Client: The target is the Arc-like DNA binding domain-containing protein from Helicobacter.

Target sequence: MSESIEINIEDRRFSISLAPLSARAQSEIRAFFSPDNEQKRVKIVELLQAYITKSEEHARLHQSLEHLYSEIEQTQKASKAEASNIDSPQIDILSSENL

Starting minibinder: MIADLADELVITEIDDDDDDDDDDDDDDDARRRLAKVLLYAIALLQFDEDEITAALLNPDPSNVRRTYRQVSRRMRETQDVAAEAIADFL

The two are predicted to dock like this:
């Protein structure tokens, strides 16, 4: 199941509960902080590098999710139009929605 | 509730040797906070990547909408907290 790990950042030790994280996230965090099951002394600059790298990858995935979200909105609008059975050779893209 | 994964991600500093060292508390506080914030942010970003990947593989409309909203909010909160901690460290 999920577990806690002890990590070392610039001579400060922290215990982190991985319980709320997915199995992949737990594996990545263990690999970064305890390669080969040995605690690594991690420097702040290494944490900053890791954060920047993860932020970049997250942004790419977020863009993919955003595109999928937009397509689903278009498809749901198209399904309503087909239920109306008026026509449908072209489906207008719904502009930005009210929030 | 769902917006507060931070409440479930428990990061606790274990007792260390600073008791013996004299103090220089200014830089220490900023560095300690930055370490905690970066650790938290990395974990959240990893969690978000998994949720996004699951939504991309199984694009149920309700799931995609929920995931997009949750991830977008967590990303903004994480960026705000990280930027503040970095500025305090510098």
């Amino acid at each position: 199941m999920s577990e806690s790990i002890e990590i070392n950042i610039e001579d400060r030790r922290f215990s982190i509960s991985l319980a709320p994280l997915s199995a992949r996230a737990q594996s990545e965090i263990r690999a970064f902080f305890s390669p080969d099951n040995e605690q690594k002394r991690v420097k702040i600059v290494e944490l900053l590098q890791a954060y920047i790298t993860k932020s970049e990858e997250h942004a790419r995935l977020h863009q993919s999710l955003e595109h999928l979200y937009s397509e689903i909105e278009q498809t749901q609008k198209a399904s309503k139009a087909e239920a109306s059975n008026i026509d449908s050779p072209q489906i207008d893209i719904l502009s930005s929605e009210n929030l | 509730m769902i917006a507060d994964l931070a409440d479930e991600l428990v990061i606790t500093e274990i007792d260390d040797d600073d008791d013996d060292d004299d103090d220089d508390d200014d830089d220490d506080d900023a560095r300690r906070r930055l370490a905690k914030v970066l650790l938290y942010a990395i974990a959240l970003l990893q969690f978000d990547e998994d949720e996004i990947t699951a939504a991309l593989l199984n694009p149920d409309p309700s799931n995609v909408r929920r995931t997009y909203r949750q991830v977008s909010r967590r990303m903004r909160e994480t960026q705000d907290v990280a930027a503040e901690a970095i500025a305090d460290f510098l």

Consultant: Every structure and outcome here comes from computational prediction, with nothing measured in the laboratory.

Client: What does replacing the binder's alanine 82 with glycine do?

Consultant: The modelled interaction gets much weaker. Ala82, in the binder's third helix, rests against the target's Tyr51; with glycine, no reliable bound arrangement emerges. Glycine removes the methyl group and tends to destabilize helices, and either could matter. The starting design remains the reference, our best so far.

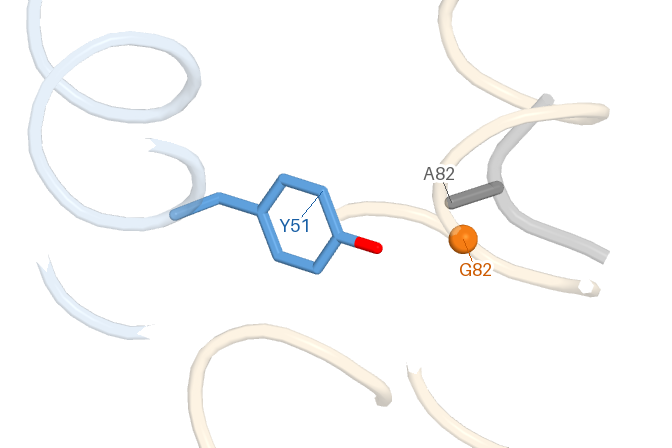
Alanine 82 to glycine beside the target's Tyr51, with the old side chain gray, the new one orange and target residues blue. Here and below, any dashes link polar atoms that lie close in one sampled model; the text follows the consensus of the predictions, so the two can differ.

Client: And threonine 12 to arginine, in the binder's strand?

Consultant: The predicted effect is neutral. Both residues hydrogen-bond to the target's Ser15 backbone to backbone, a pairing that probably depends little on the side chain. The reference stays.

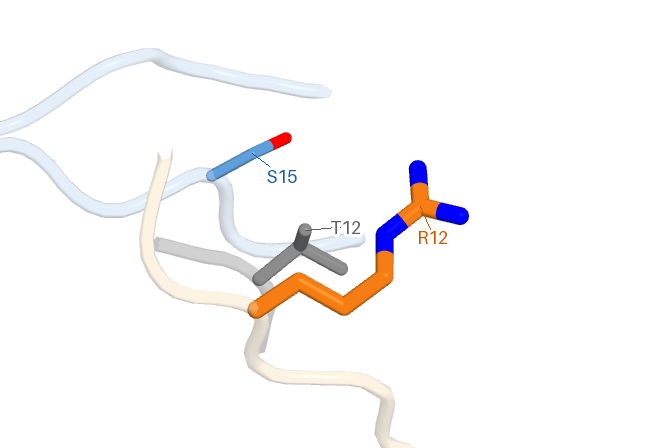
Threonine 12 to arginine, with the target's Ser15.

Client: How about isoleucine 14 to serine, in the loop that follows?

Consultant: Predicted binding hardly changes, so isoleucine stays. It lies against the target's Glu6, Arg13, Phe14 and Ser15, whereas the smaller serine reaches only Arg13. The backbone hydrogen bond to Arg13 survives, which suggests it matters more than the hydrophobic bulk.

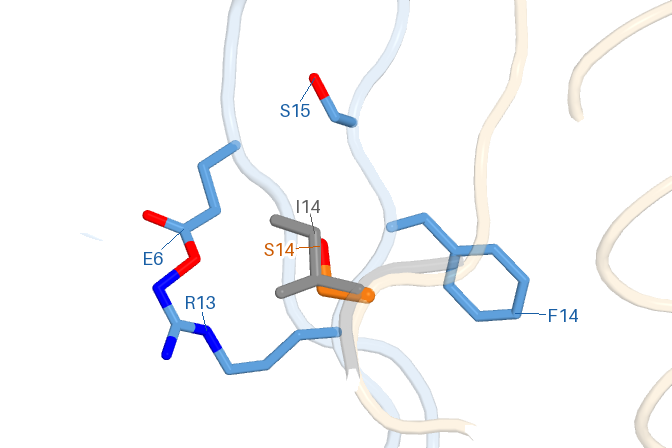
Isoleucine 14 to serine, with the target's Glu6, Arg13, Phe14 and Ser15.

Client: What happens with aspartate 50 to glutamine, in the binder's second helix?

Consultant: The modelled interaction is about as strong as before. Aspartate hydrogen-bonds to the target's Ser22. The longer, uncharged glutamine keeps that bond, adds bonds to the backbone of Pro20 and Ser22, and touches Leu21. These additions bring no evident gain, and the reference stands.

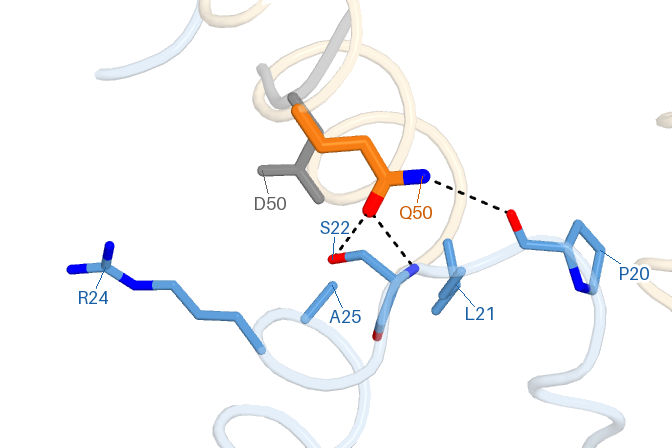
Aspartate 50 to glutamine, with the target's Pro20, Leu21, Ser22, Arg24 and Ala25.

Client: And glutamine 79 to aspartate, in the third helix?

Consultant: This is expected to bind much like the reference, which we keep. Either side chain only grazes the target's Tyr51, so shortening it and adding a charge probably disturbs little.

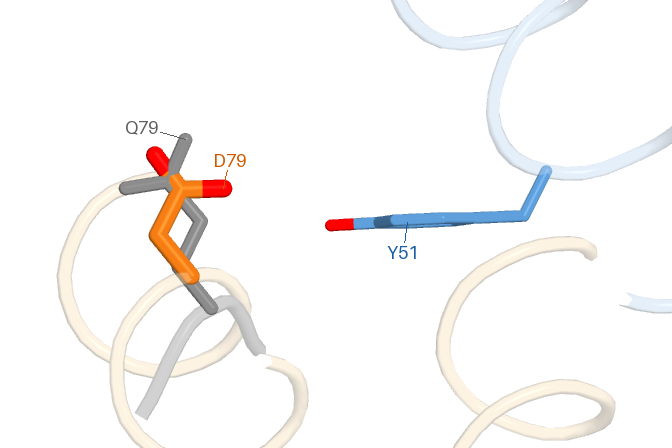
Glutamine 79 to aspartate, near the target's Tyr51.

Client: Back at the binder's position 50, what about aspartate 50 to glutamate?

Consultant: The predicted effect is negligible. Glutamate retains the charge and the hydrogen bond to the target's Ser22, and also bonds to that residue's backbone. Taken with glutamine, it suggests that several polar side chains serve equally here. Aspartate stays.

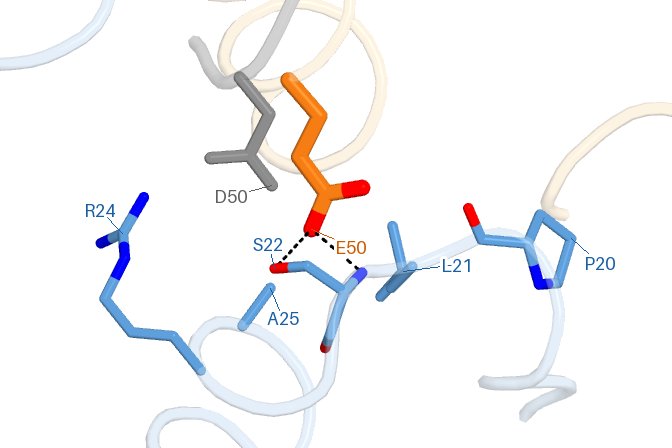
Aspartate 50 to glutamate, with the target's Pro20, Leu21, Ser22, Arg24 and Ala25.

Client: What comes of glutamate 49 to phenylalanine, next door?

Consultant: The modelled interaction holds level, leaving the reference in place. Glutamate touches the target's Leu61 but sits near the negatively charged Glu57. Phenylalanine keeps the Leu61 contact and removes the like-charge pairing, while the binder's Asp48 loses its hydrogen bond to the target's His58. The changes may offset each other.

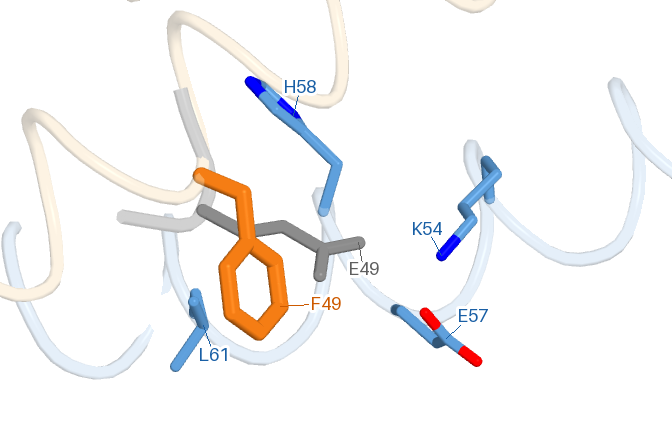
Glutamate 49 to phenylalanine, with the target's Lys54, Glu57, His58 and Leu61.

Client: And glutamate 8 to alanine, in the binder's first helix?

Consultant: Predicted binding stays about the same. Alanine touches the target's Pro20 just as glutamate does, so the acidic tip appears dispensable. The replacement is not carried forward.

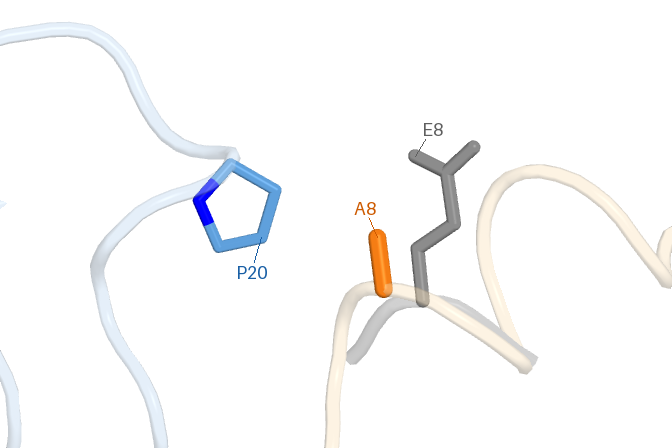
Glutamate 8 to alanine, beside the target's Pro20.

Client: How does alanine 35 to leucine fare, in the second helix?

Consultant: It is expected to be neither a stronger nor a weaker binder. Alanine touches the target's Ile9, and leucine extends to Phe14 and Ile44 as well, while the binder's Leu5 loses touch with the target's Pro20. This hydrophobic patch seems to accept extra bulk without rewarding it, so alanine stays.

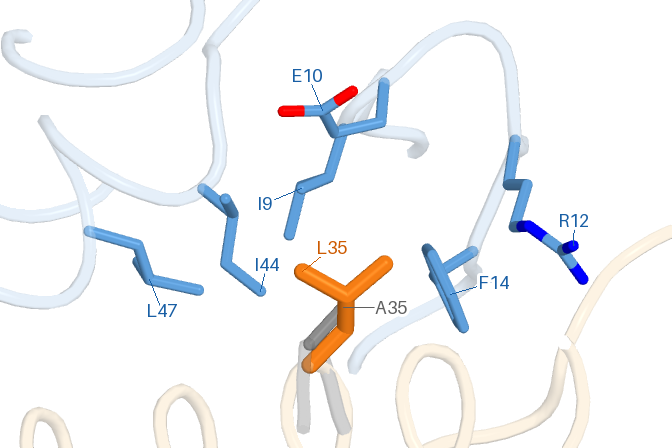
Alanine 35 to leucine, with the target's Ile9, Glu10, Arg12, Phe14, Ile44 and Leu47.

Client: What about leucine 45 to arginine, further along that helix?

Consultant: The predicted effect is roughly nil. Leucine lies against the target's Tyr51, Lys54, Ser55 and His58, while arginine keeps only His58. Among other shifts, the binder's Gln46 gains a hydrogen bond to the target's Glu28, which might compensate, though the contacts don't clearly explain the tolerance. The reference is unchanged.

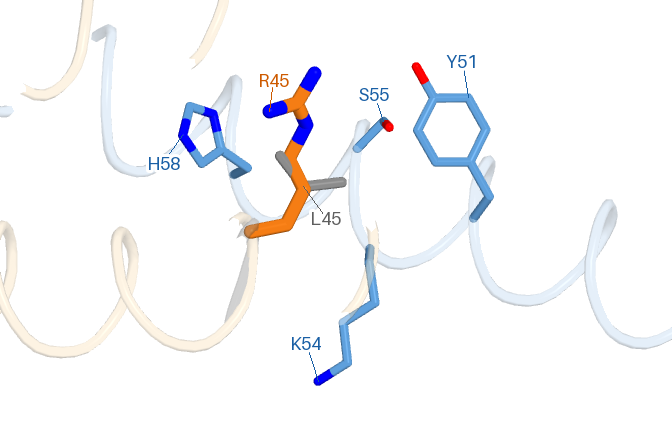
Leucine 45 to arginine, with the target's Tyr51, Lys54, Ser55 and His58.

Client: And arginine 31 to isoleucine, near the start of that helix?

Consultant: The modelled interaction gets much stronger, and this becomes the reference. Arginine forms a salt bridge with the target's Glu10 and touches Ile44; isoleucine simply rests against Glu10. Nearby, the binder's Arg32 gains contact with the target's Phe14, while the binder's Ala35, Lys36 and Leu39 lose contact with the target's Ile9, Phe14 and Ile7, respectively. A compact hydrophobic side chain may let the helix settle better, but the contacts alone don't account for so large a gain.

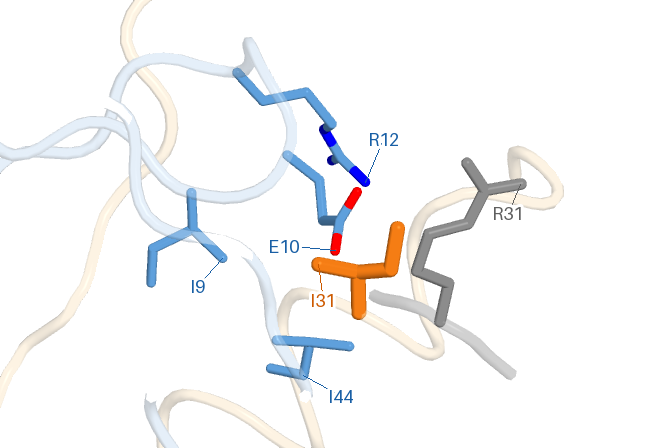
Arginine 31 to isoleucine, with the target's Ile9, Glu10, Arg12 and Ile44.

Client: With Ile31 in the binder, what does alanine 82 to glycine do?

Consultant: This is expected to be a far weaker binder, and the reference stays. Alanine's contact with the target's Tyr51 disappears, and glycine finds no stable partner. New contacts elsewhere, including a salt bridge from the binder's Asp16 to the target's Arg13, don't make up for it. The loss in both backgrounds suggests a need for the methyl group, a firm helix, or both.

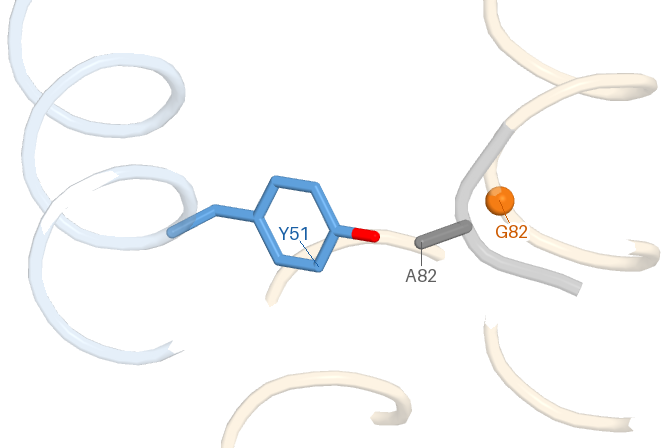
Alanine 82 to glycine, beside the target's Tyr51.

Client: What about threonine 78 to valine, one turn earlier in that helix?

Consultant: The predicted effect is positive, and the reference now carries both Ile31 and Val78. Threonine and valine each only brush the target's Tyr51, so the contacts don't explain the gain. Valine has a similar shape with a methyl in place of the hydroxyl, which may suit the aromatic neighbour or the binder's own packing.

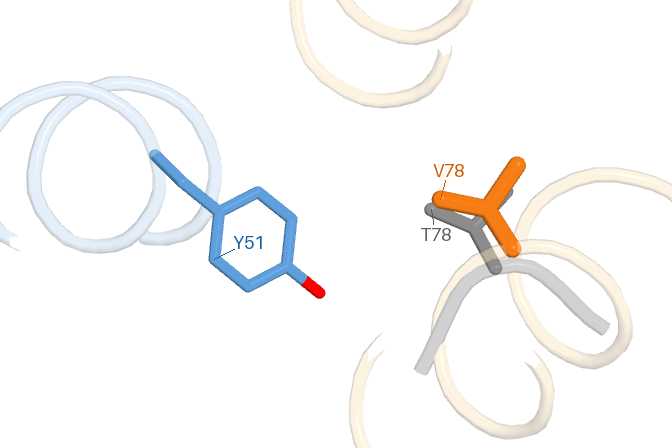
Threonine 78 to valine, near the target's Tyr51.

Client: And glutamate 13 to proline, in the binder's strand?

Consultant: The modelled interaction is essentially unchanged, so glutamate stays. Proline keeps the contact with the target's Phe14 but gives up the salt bridge to Arg12. The binder's Asp25 pairs with that arginine instead, perhaps compensating, although the binder's Glu49 loses a salt bridge to the target's Lys54.

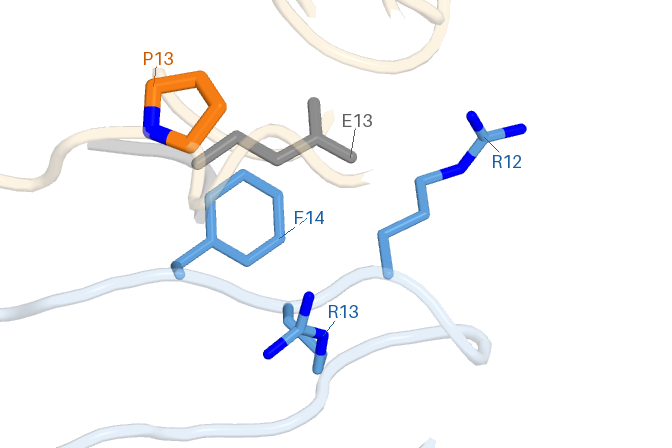
Glutamate 13 to proline, with the target's Arg12, Arg13 and Phe14.

Client: How about glutamate 13 to asparagine?

Consultant: Expected binding is on a par with the reference, which we retain. Asparagine also touches the target's Phe14 and loses the bridge to Arg12, this time with no substitute appearing. That salt bridge therefore seems to contribute little.

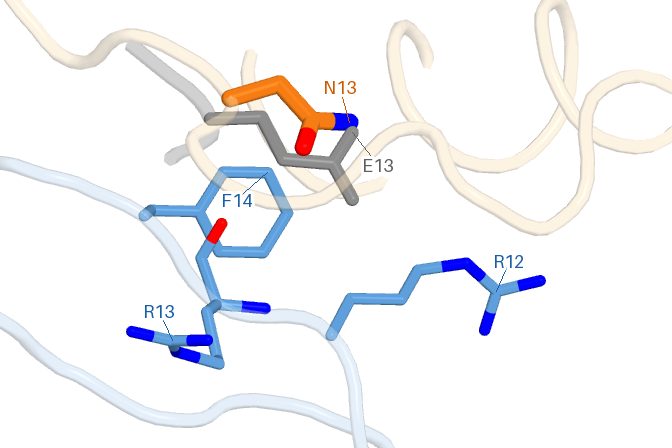
Glutamate 13 to asparagine, with the target's Arg12, Arg13 and Phe14.

Client: And the binder's leucine 45 to glutamine?

Consultant: The predicted effect is strongly negative, so leucine stays. Glutamine keeps contact with the target's Lys54, Ser55 and His58 and adds a hydrogen bond to Ser55, but loses Tyr51. Arginine also loses Tyr51 with no predicted penalty, so that cannot be the whole explanation. Perhaps a polar amide lodged in this site is costly while arginine can reach away from it, though the two trials also have different references.

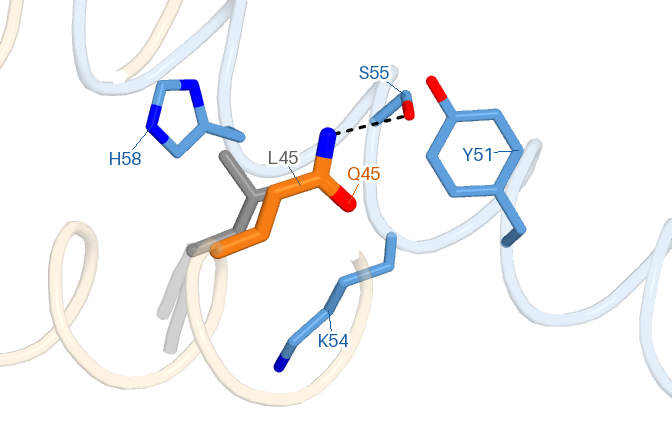
Leucine 45 to glutamine, with the target's Tyr51, Lys54, Ser55 and His58.

Client: Which design is best overall?

Consultant: The one combining arginine 31 to isoleucine with threonine 78 to valine. It is expected to be a much stronger binder than the starting design, and its interface is predicted with confidence.

Final sequence: MIADLADELVITEIDDDDDDDDDDDDDDDAIRRLAKVLLYAIALLQFDEDEITAALLNPDPSNVRRTYRQVSRRMREVQDVAAEAIADFL

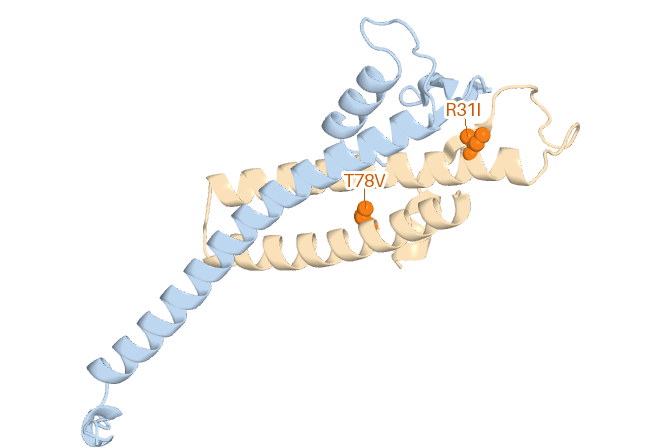
The whole final complex, with the target pale blue, the binder pale orange and the side chains that differ from the start as orange spheres.

Client: So what does this target want from a binder?

Consultant: The predictions favor hydrophobic cover along its helical surface. The binder's Leu38, Ala41, Ile42, Leu45 and Ala82 surround the target's Tyr51. Further along, the binder's Ile52, Leu56, Val64 and Tyr68 cover the stretch from the target's Leu61 to Ile72, supported by polar bonds such as binder Arg65 to target Glu73. Of these binder positions only 45 and 82 are varied, so the others' roles are inferred from their contacts.

On the other side, binder residues 10, 12 and 14 pair through their backbones with the target's Ser17, Ser15 and Arg13. The side chains at 12, 13 and 14 appear to have some freedom, as do those at 8, 35, 49, 50 and 79.

The predictions favor nonpolar, branched side chains at two binder positions, isoleucine at 31 and valine at 78, along with keeping alanine at 82 and leucine at 45. They argue against glycine at 82 and glutamine at 45, and against assuming that an extra hydrogen bond or salt bridge makes a better design.